User: How does a nanobody grip a surface where exposed leucines and a tryptophan sit beside acidic side chains and polar loops? My target is a bacterial cytotoxic translational repressor of a toxin-antitoxin stability system.

Target: MSYEVKIKKKVARRLKKLPVNVQKLLFLLIEDLKADGPIQKSWSNFSPLGDDIFHCHLNYRYVACWTHRQGEIEIEVYYVGSREKAPY

Starting nanobody: EVQLVESGGGVVQPGGSLRLSCAASGFTLSDFIMYWYRQAAGIERELIAAISAPGSIIYVDSVKGRFTISRDNSENTMYLQMNSLRAEDTGLYYCARWLGPDDPYPPDGEELLSWGQGTLVTVSS

Expert: It has to cover the hydrophobic groups while giving partners to polar groups that lose their water. Every structure and outcome here is computed, and none is measured. Numbering is sequential along each chain, not by an antibody scheme. Each variant is compared with the parent, the best design so far.

User: What does W98Q in CDR3 do?

Expert: It brings a predicted gain and becomes the parent. Tryptophan lies against target S44, L58 and N59 and hydrogen-bonds to S44. Glutamine keeps only that bond, while binder P54 gains contact with target D36. A smaller polar side chain may suit this largely polar patch.

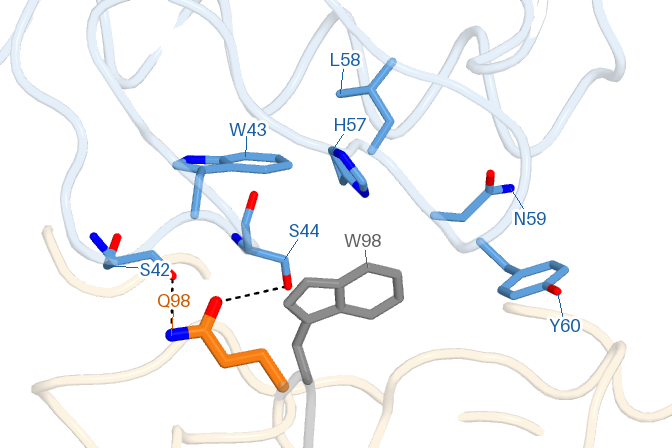
W98Q near target S44, L58 and N59, with the old side chain gray, the new one orange and target residues blue. In every panel, a dashed line is a polar contact in that particular model; the text goes by what most predictions agree on, which may be fewer bonds.

User: And D31K, I58Y and E111L, one in each CDR?

Expert: The variant ranks far worse, with no reliable binding arrangement. In the parent, I58 rests on target L28, while the two acids only graze the target. Tyrosine might crowd the helix, but the mutations cannot be separated.

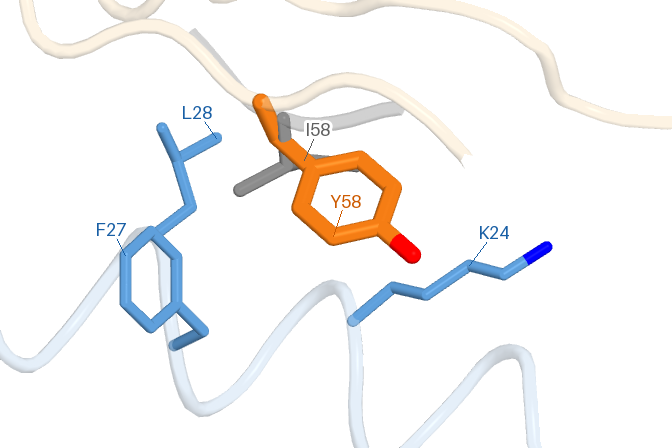
I58Y beside target K24, F27 and L28.

User: What about S56T in CDR2?

Expert: It is predicted to bind far more weakly. Serine hydrogen-bonds to target D32, whereas threonine leans on target L28 and E31. The added methyl probably displaces the hydroxyl, and new contacts from binder L112 to target S44 and H57 do not compensate.

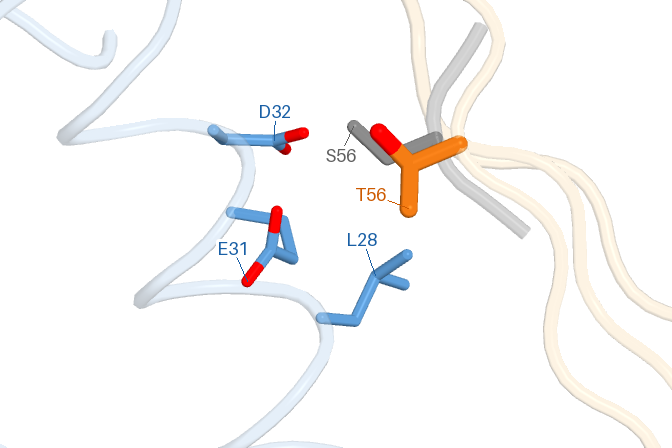
S56T with target L28, E31 and D32.

User: Suppose S56N comes with Y35W in CDR1 and E111N in CDR3?

Expert: That is a poorer predicted binder. N56 keeps the bond to target D32 and touches E31, W35 still covers target L25, and N111 meets target N59. Binder L112 loses target Y60, but the contacts do not clearly explain the loss.

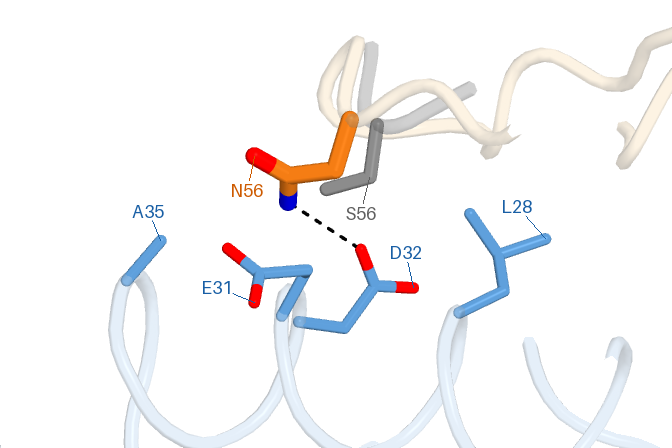
S56N among target L28, E31, D32 and A35.

User: How does Y59W in CDR2 fare?

Expert: It ranks worse. Either ring only brushes target K24, so the contacts offer no explanation.

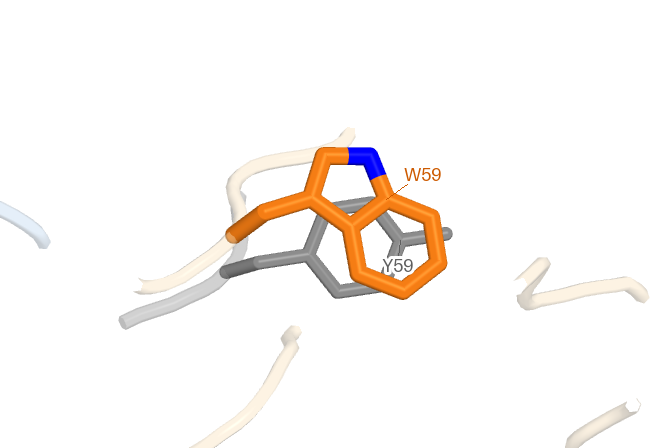
Y59W, with no target residue close enough to draw.

User: What of A50Y and S56L in CDR2, plus Q98H?

Expert: They bring a large predicted loss, and no dependable complex emerges. Leucine cannot make serine's bond to target D32, histidine may disturb the bond to target S44, and tyrosine adds bulk near target L28. Any could contribute.

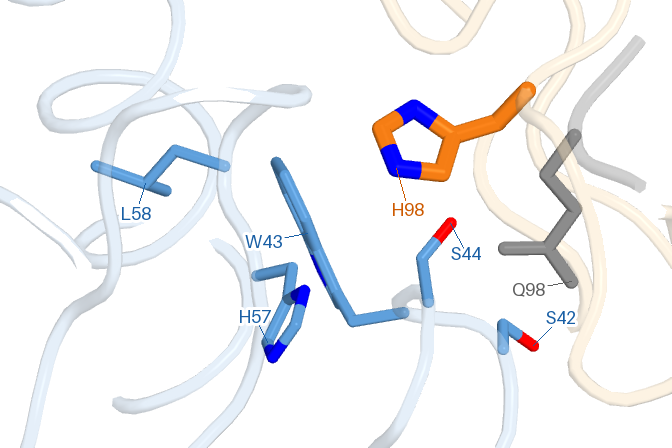
Q98H near target W43, S44 and H57.

User: And I33T in CDR1 with A53K and P54H in CDR2?

Expert: This variant is far inferior by the score. K53 forms a salt bridge with target D36 and a hydrogen bond to S42, and binder H54 also bonds to D36. However, T33 largely lets go of target W43, and binder S52 and S56 lose their bonds to target D32. Those losses plausibly outweigh the additions.

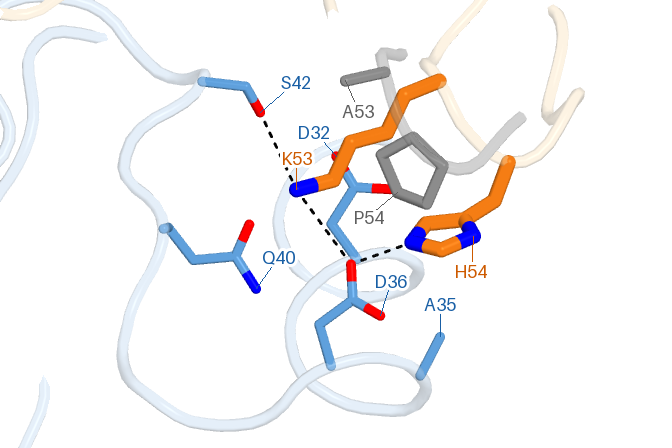
P54H and A53K near target D32, D36 and S42.

User: Does I58V in CDR2 matter?

Expert: The ranking is about unchanged, so the parent keeps isoleucine. Valine still covers target L28 and adds K24, suggesting that either branched hydrophobic residue serves.

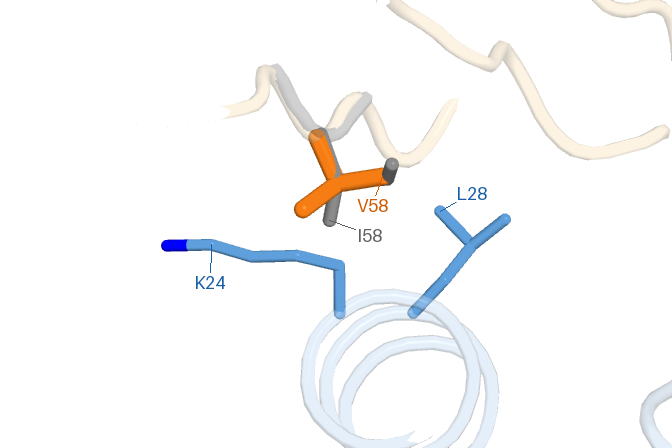
I58V beside target K24 and L28.

User: What about I33V with E111P and L113V in CDR3?

Expert: It ranks far worse. V33 retains target W43, P111 gives up a faint touch on target N59 and Y60, and position 113 has no stable contact either way. Proline might distort CDR3, though the contacts do not establish a cause.

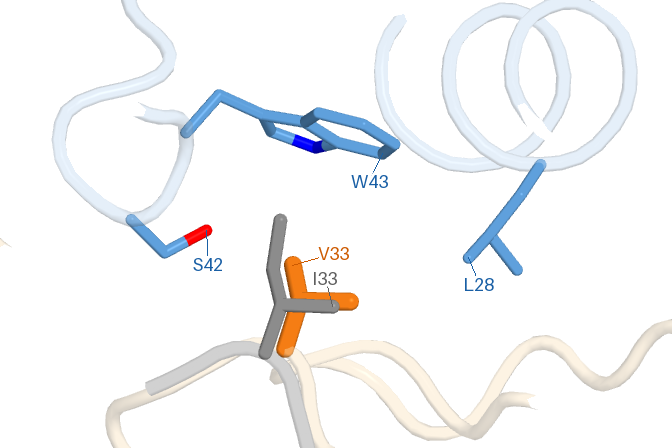
I33V with target L28, S42 and W43.

User: And A53R alone?

Expert: It is predicted to bind more tightly and joins W98Q in the parent. Alanine scarcely reaches target S42, while arginine lies against it and forms a salt bridge with target D36. Its length and positive charge appear to suit this acidic end of the helix.

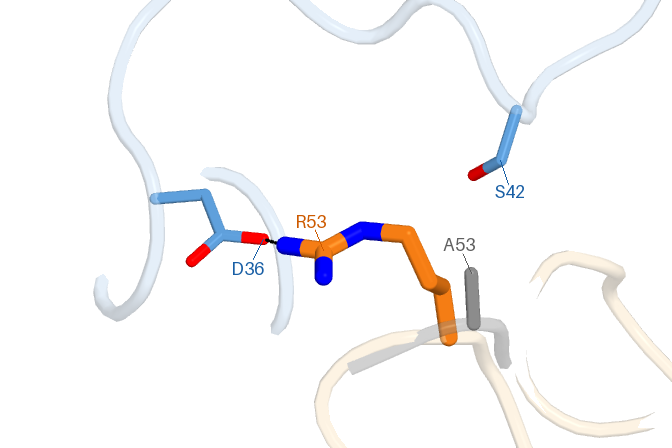
A53R beside target D36 and S42.

User: What happens with S52Y and R53L in CDR2, plus D108H in CDR3?

Expert: The result is a much poorer predicted binder, with no trustworthy placement. Leucine cannot form the bridge to target D36, and tyrosine may not fit where S52 meets target L28 and D32. D108 only grazes target Y60 in the parent. No single cause is isolated.

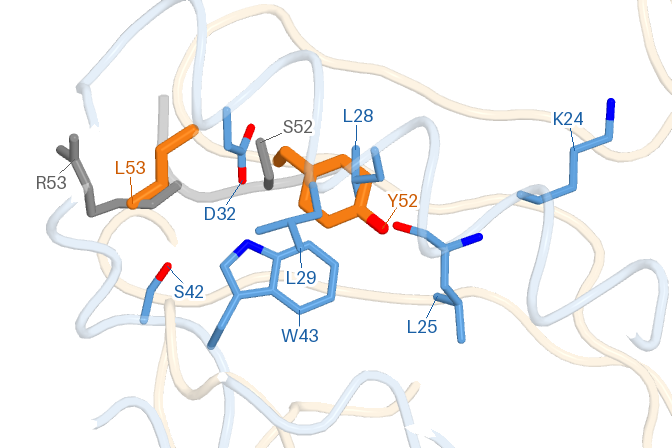
S52Y and R53L overlaid on the parent's pose, near target L28, D32, S42 and W43.

User: How about D108E?

Expert: It scores about level with the parent and is not kept. Both acids just skim target Y60, so the extra length seems to add little.

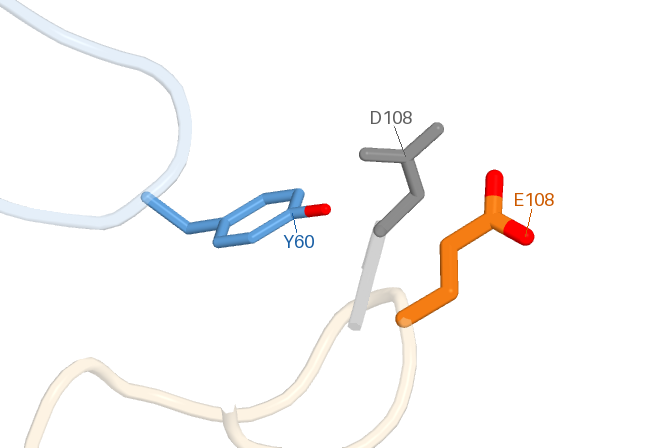
D108E near target Y60.

User: And S56T with Y105V and L112V in CDR3?

Expert: A large predicted loss follows, and the complex cannot be modelled with confidence. S56T is already costly alone. Valine also cannot make Y105's hydrogen bond to target R83, and is shorter than L112, which spans target S44, H57, N59 and Y60.

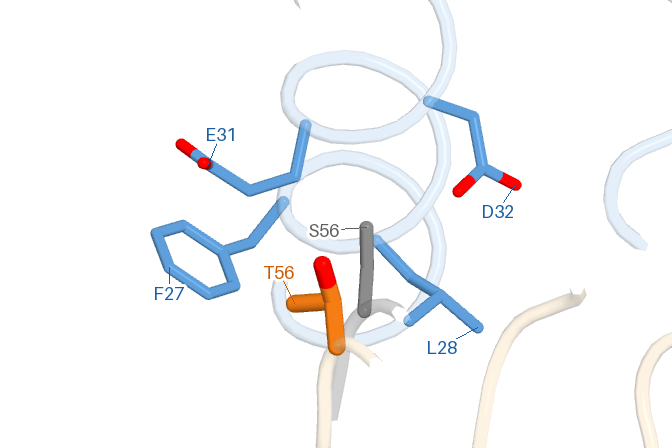
S56T near target F27, L28, E31 and D32.

User: What does G109L in CDR3 do?

Expert: It ranks far worse. Glycine's backbone hydrogen bond to target Y60 disappears, and leucine hardly meets that ring, although binder E110 now does. The loop may need a backbone shape that glycine adopts more easily.

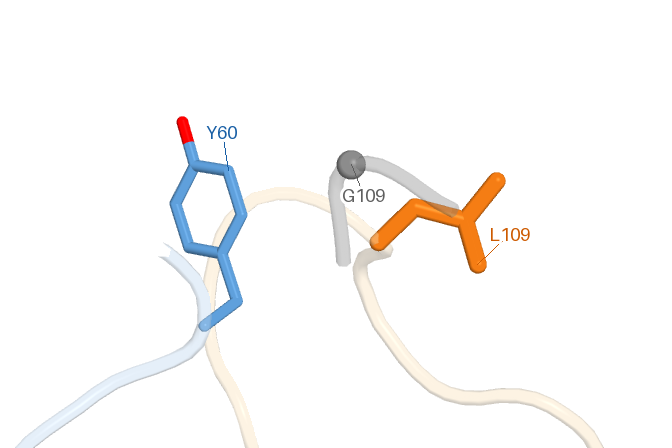
G109L beside target Y60.

User: And L99N in the same loop?

Expert: It is inferior by the score. A glancing contact with target S44 becomes a backbone hydrogen bond, but binder I33 loses target S42 and framework L47 loses target N21. The new bond may come at the expense of fit elsewhere.

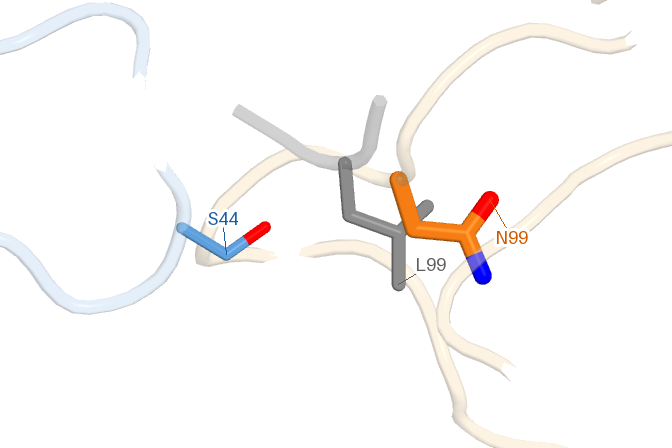
L99N near target S44.

User: What about I33R?

Expert: Predicted binding is far weaker, with no convincing docked structure. Isoleucine nestles against target S42 and W43, where a long, charged side chain is probably hard to bury.

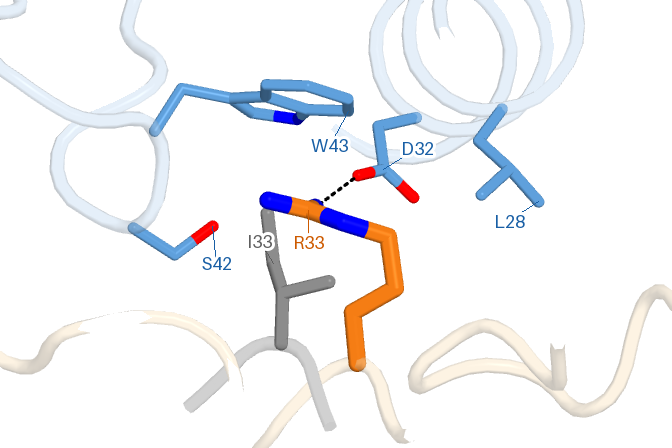
I33R among target L28, D32, S42 and W43.

User: And F32Y and I33V in CDR1, with P101A in CDR3?

Expert: This variant ranks better and becomes the parent. Binder positions 32 and 101 previously lack stable contacts. Now Y32 rests on target S42, while A101 touches target K41 and F46 and pairs its backbone with those of K41 and W43. V33 keeps target W43 and trades S42 for L28. Binder Y35 and A50 also reach L28, as S52 leaves it and L47 leaves target N21 and L25.

Replacing proline frees a backbone NH, which may help the pairing, but the credit belongs to the three mutations together.

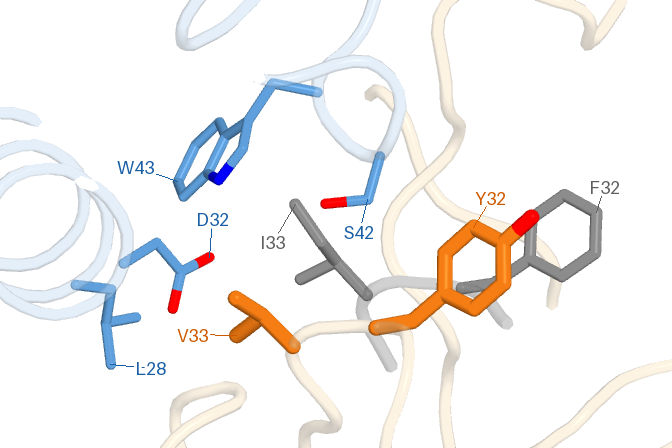
I33V and F32Y near target L28, D32, S42 and W43.

User: Which design is best overall?

Expert: The one carrying F32Y, I33V, A53R, W98Q and P101A. It ranks far better than the start, with a confidently predicted interface.

Its sequence: EVQLVESGGGVVQPGGSLRLSCAASGFTLSDYVMYWYRQAAGIERELIAAISRPGSIIYVDSVKGRFTISRDNSENTMYLQMNSLRAEDTGLYYCARQLGADDPYPPDGEELLSWGQGTLVTVSS

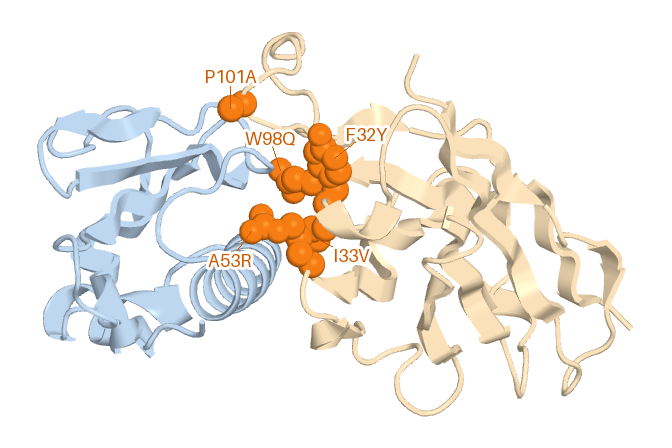
The final complex, target pale blue and binder pale orange, with side chains that differ from the start as orange spheres.

User: So what does this target want from a binder?

Expert: The predictions favor hydrophobic cover for target L25, F27, L28 and W43, supplied by a compact branched residue at binder 33, tyrosine at 35, and isoleucine or valine at 58. For the neighboring acids, they favor arginine at 53, which ends up bridging target D32 and D36, and serine at 56, whose hydrogen bond shifts to target E31 in the final model.

Along the target's loops, they favor glutamine over tryptophan at binder 98 and glycine over leucine at 109. The best design also pairs the backbones of L99 and A101 with the target's, and sets Y105 and L112 against target H57, though these contributions are not isolated.

They disfavor arginine at 33, threonine at 56, and new polar contacts that come at the cost of existing packing and hydrogen bonds.